Interviewer: The target is flavodoxin from an unclassified Parcubacteria group organism: MKKGIIIYMSKYGSTKQYADWLSEDTYFKAVDANDPEVLVDLKNAEMVIFGGWFRAGKPTIASWIKKHWPDIQGKKVILYSTGGSMPEEQERQRGFVAAFPDESMRNIIHYFPVGGRVDISRAKFFDRLVLKIVMMVKFKDPEERKRRMEGVQDHVNRKYLDPILKAIKELWEK

The starting minibinder is: MQSEEFDYYVGIAYNYVKKRYRKLKKEGKTDSPEFKRLKSILEQMVKNYAHDEEMSQMALGVLNE

Designer: All structures and outcomes here are computed predictions, untested by experiment.

Interviewer: In the first round, is the target predicted to be bound less tightly after the binder mutation D31N?

Designer: No, about equally tightly. Neither side chain makes steady contact with the target from this loop, so the charge seems to matter little. The starting design remains our baseline.

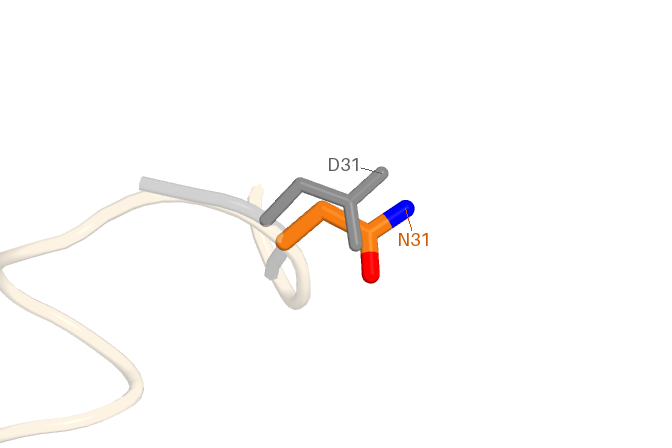
D31N, with the old side chain gray and the new one orange; target residues, otherwise blue, are too distant to appear. Dashes in these pictures mark polar contacts in a single prediction; the discussion ignores those that don't recur across predictions.

Interviewer: Would you expect Y8L to bind more weakly than the baseline, or more strongly?

Designer: More weakly, most likely. In helix 1, Y8 rests against target F54, G84, S85 and E91 and hydrogen-bonds to E91. Leucine lacks both the ring and the hydroxyl, which may explain the loss, though the variant cannot be placed reliably.

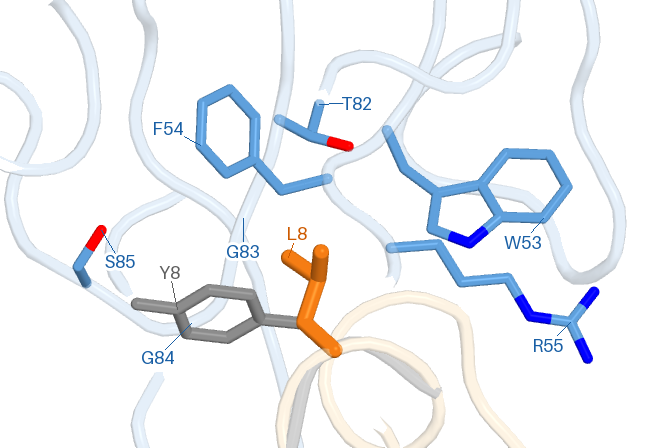
Y8L overlaid on the baseline pose, near target F54, G84 and S85.

Interviewer: Which better describes E4M with E5K, a stronger predicted binder or a weaker one?

Designer: A far weaker one. In helix 1, E4 hydrogen-bonds to target S10, S14, T15 and nearby backbone, and E5 to target S14 and the R117 backbone. The new contacts are uncertain, but neither replacement can accept hydrogen bonds as a carboxylate does.

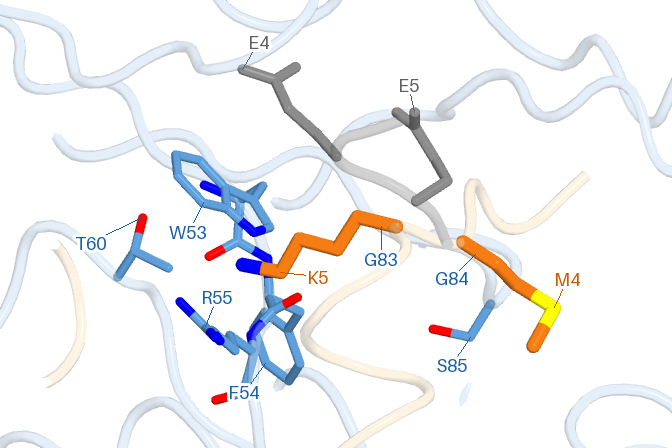
E4M and E5K overlaid on the baseline pose, near target W53, F54 and G84.

Interviewer: How should R37K rank against the baseline in predicted binding?

Designer: About level. Neither residue steadily touches the target from helix 2. Binder M1 loses contact with target A123, and binder E4 loses its K11 packing and S14 backbone bond on the target, at no evident cost.

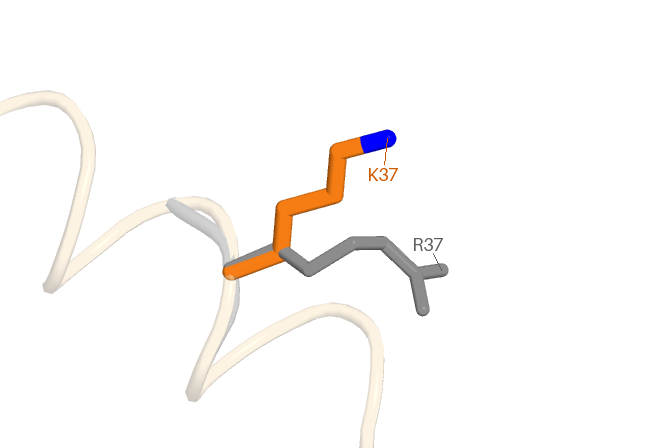
R37K, with the old binder overlaid on the new pose and no target residue nearby.

Interviewer: Will modelled binding be looser after E4I and V17D?

Designer: Yes, much looser, with no dependable pose. Isoleucine's side chain cannot reproduce E4's hydrogen bonds. V17, also in helix 1, only grazes target I133, but aspartate may put a charge in hydrophobic surroundings. Either mutation could be responsible.

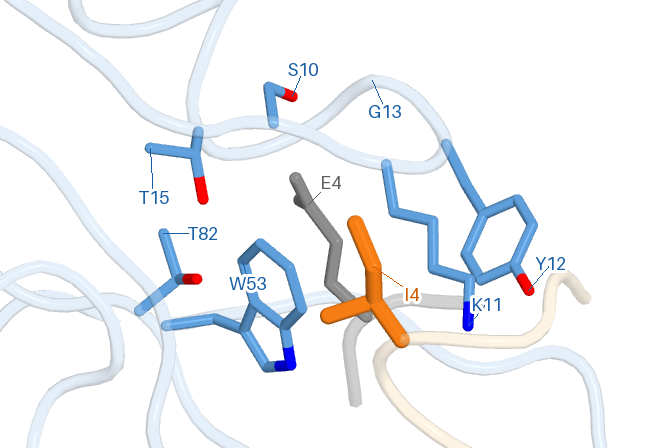
E4I overlaid on the baseline pose, near target S10, T15 and W53.

Interviewer: Would Y8K be predicted to bind more weakly or more strongly?

Designer: More weakly. Lysine could in principle pair with target E91, but no trustworthy pose supports that. Since leucine also falls short, I infer that this site prefers tyrosine's flat ring, perhaps with its hydroxyl.

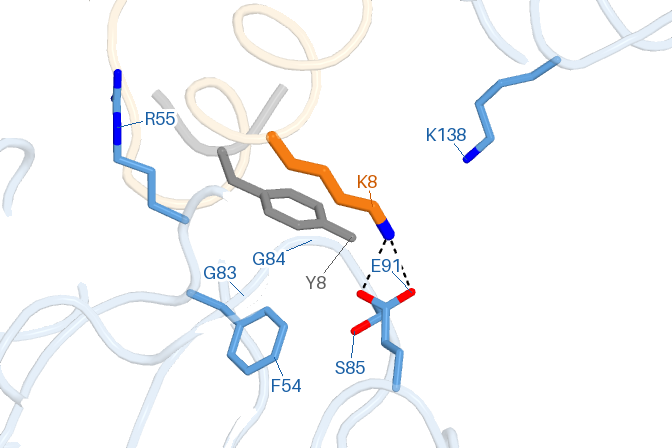
Y8K beside target F54, G84, S85 and E91.

Interviewer: Is Q2M with E5I better described as a stronger or a weaker binder in the predictions?

Designer: A weaker one. Q2, in the binder's opening loop, lies against target Y12, while E5 fits along target G83, G84 and G116 through V118. The new placement is unclear. Branched, nonpolar isoleucine may suit that stretch of backbone poorly, but Q2M could contribute too.

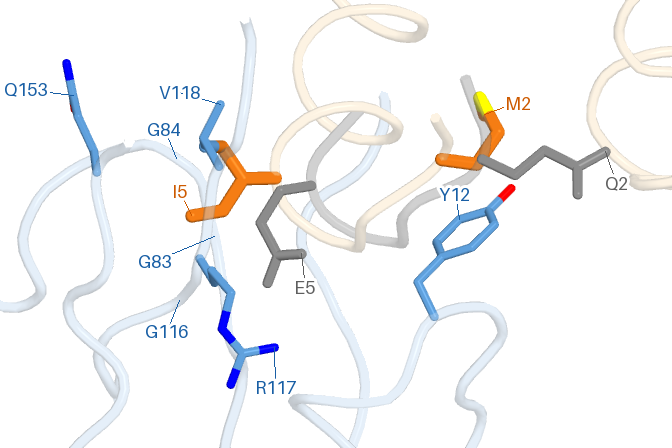
Q2M and E5I with target Y12, G83, G116 and R117.

Interviewer: Where should Y14H rank in expected binding?

Designer: Level with the baseline, so it is not kept. Neither ring at this helix 1 position has a lasting target contact. Binder D52 gains packing against target K11, without apparent benefit.

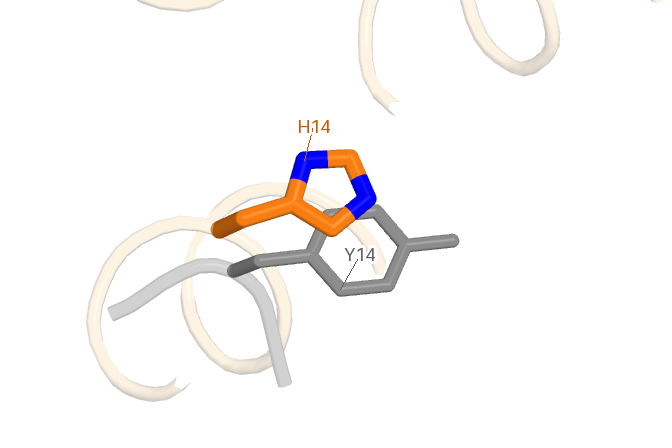
Y14H, with no target residue close enough to draw.

Interviewer: Do you expect the target to be held less tightly after E5D and F6Y?

Designer: Yes, less tightly. F6 in helix 1 nestles against target D127, V130 and L131, and tyrosine adds a hydroxyl that may be costly to bury. Aspartate keeps E5's charge but may not reach its partners. Without a reliable pose or separate variants, both ideas remain tentative.

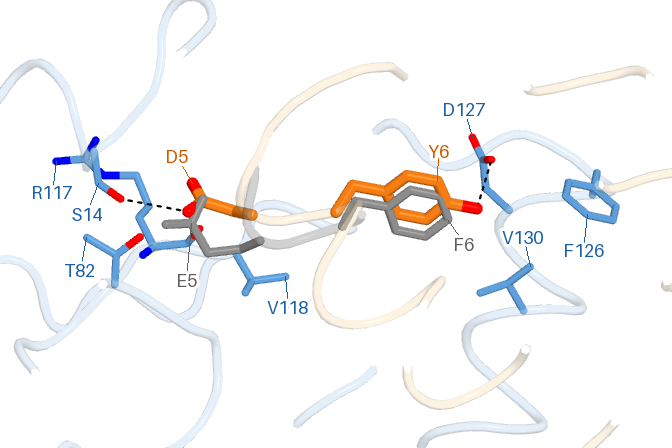
E5D and F6Y with target S14, R117, D127 and V130.

Interviewer: Would E4K with E5Y weaken or strengthen predicted binding?

Designer: Weaken it greatly, most likely. Both carboxylates that bond to the target's hydroxyls and backbone are gone, and the variant has no settled placement. A positive charge and a bulky ring are presumably poor substitutes.

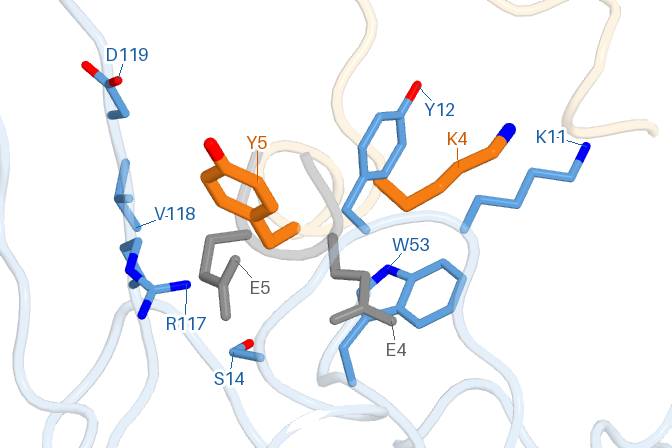
E4K and E5Y with target K11, S14, W53 and R117.

Interviewer: Do F6V and Y49R together make a stronger or a weaker modelled binder?

Designer: A far weaker one. Y49 in helix 2 leans on target F126 and V130 and hydrogen-bonds to D127, sharing a target helix with binder F6. The new geometry is uncertain, but small valine and charged arginine probably cover this largely hydrophobic surface less well than the rings.

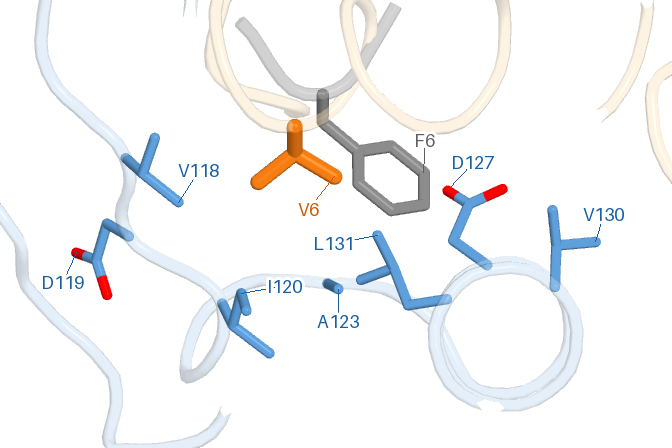
F6V among target V118, D127, V130 and L131.

Interviewer: How should E4Y with Y8W be ranked for predicted binding?

Designer: Below the baseline. The mutations remove E4's carboxylate from beside target S10 and T15, and Y8's hydroxyl from beside target E91. The larger side chains might also crowd the site, though their positions are unresolved.

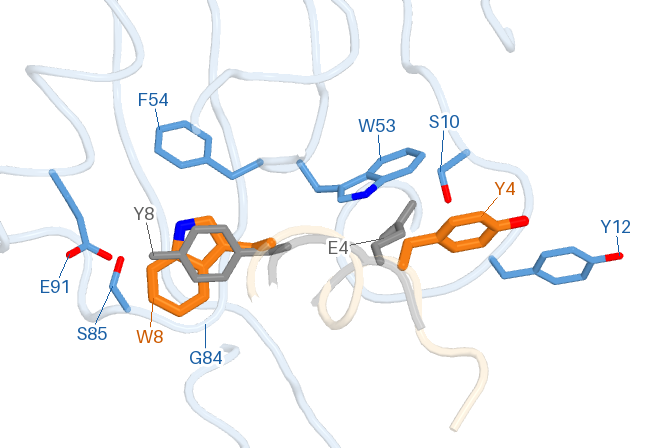
E4Y and Y8W with target S10, W53, F54 and E91.

Interviewer: Will computed binding be less tight after Y8L and Y16F?

Designer: Yes, less tight, and the pose is doubtful. Y16 in helix 1 covers target I133, M136 and V137, which phenylalanine could plausibly do too. Y8L already ranks lower alone, so this round says little about Y16F.

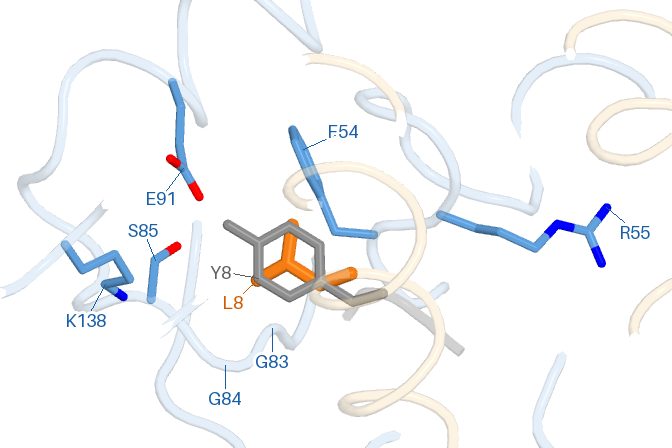
Y8L beside target F54, S85 and E91.

Interviewer: Would you expect E43K with S56L to bind more weakly or more strongly?

Designer: More strongly, most likely, and this becomes the baseline. Neither position, in helices 2 and 3 respectively, steadily contacts the target before or after. Elsewhere, binder M1 trades target V118, D119 and A123 for Y12, while binder S3 and E4 gain hydrogen bonds to the backbones of target R117 and G13, respectively. The effect looks indirect, and neither mutation can take sole credit.

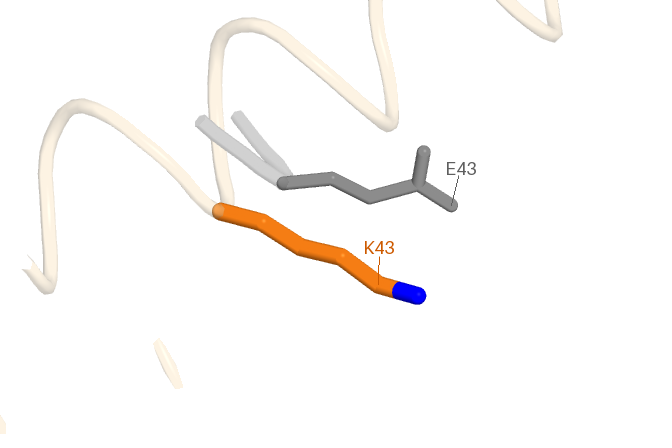
E43K, with no target residue within drawing distance.

Interviewer: On this baseline, which better describes Y14H, a stronger or a weaker predicted binder?

Designer: A stronger one, and it is carried forward. Position 14 still has no steady target contact. Binder E54 gains a hydrogen bond to target S63, and binder M55 replaces D52 in packing against target R55. The same mutation is neutral in the starting design, so context seems to matter, though the contacts don't reveal why.

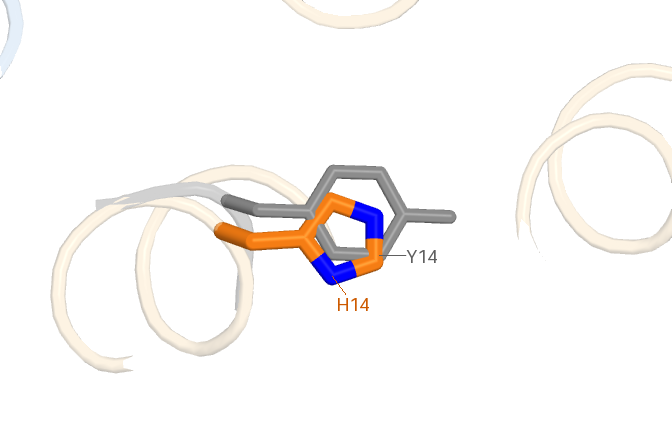
Y14H, with no target residue near enough to show.

Interviewer: How should E4D rank against that baseline in modelled binding?

Designer: About level, so E4 stays. Aspartate keeps the hydrogen bonds to the backbone of target K11, Y12 and G13 but loses those to S10 and T15. Binder E5 gains a bond to target T82, while binder E54 loses its bond to target S63. A shorter carboxylate apparently suffices in this loop.

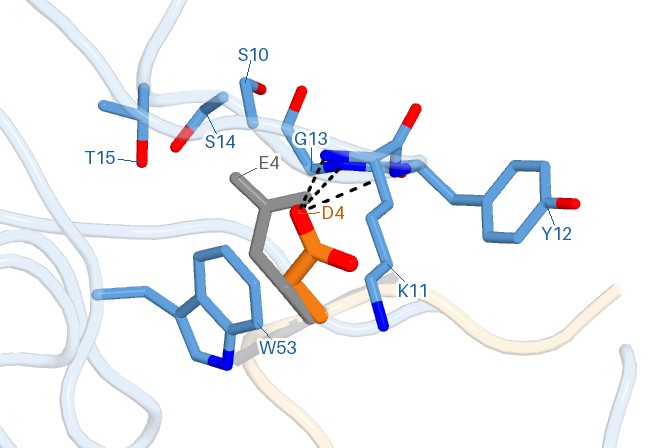
E4D with target S10 through T15 and W53.

Interviewer: Which design comes out best overall?

Designer: The one carrying Y14H, E43K and S56L. It is predicted to bind far better than the start, with a confidently modelled interface: MQSEEFDYYVGIAHNYVKKRYRKLKKEGKTDSPEFKRLKSILKQMVKNYAHDEEMLQMALGVLNE

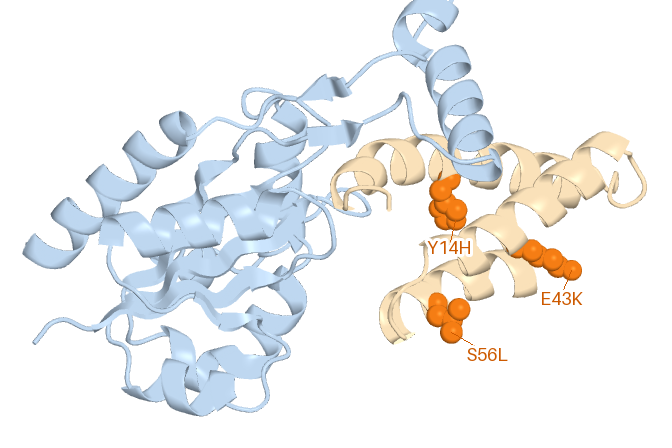
The final complex, with the target pale blue, the binder pale orange and the Y14H, E43K and S56L side chains as orange spheres.

Interviewer: What does this target want from a binder?

Designer: The predictions favor an acidic start to helix 1. Binder position 4 takes glutamate or aspartate to accept hydrogen bonds from the target's K11 to G13 loop. Glutamate seems preferred at binder position 5, reaching target S14 and R117, although it is only ever changed alongside another residue.

They also favor aromatic and hydrophobic packing. Binder Y8 lies against target G84, S85 and E91, while binder F6, Y9, I12, A13, Y16, I41, M45 and Y49 cover the target helix from F126 to V137. Avoid leucine or lysine at binder position 8, losing the carboxylates at 4 and 5, or removing the rings at 6 and 49 together. The predicted gains come from keeping those side chains and changing positions outside the direct interface.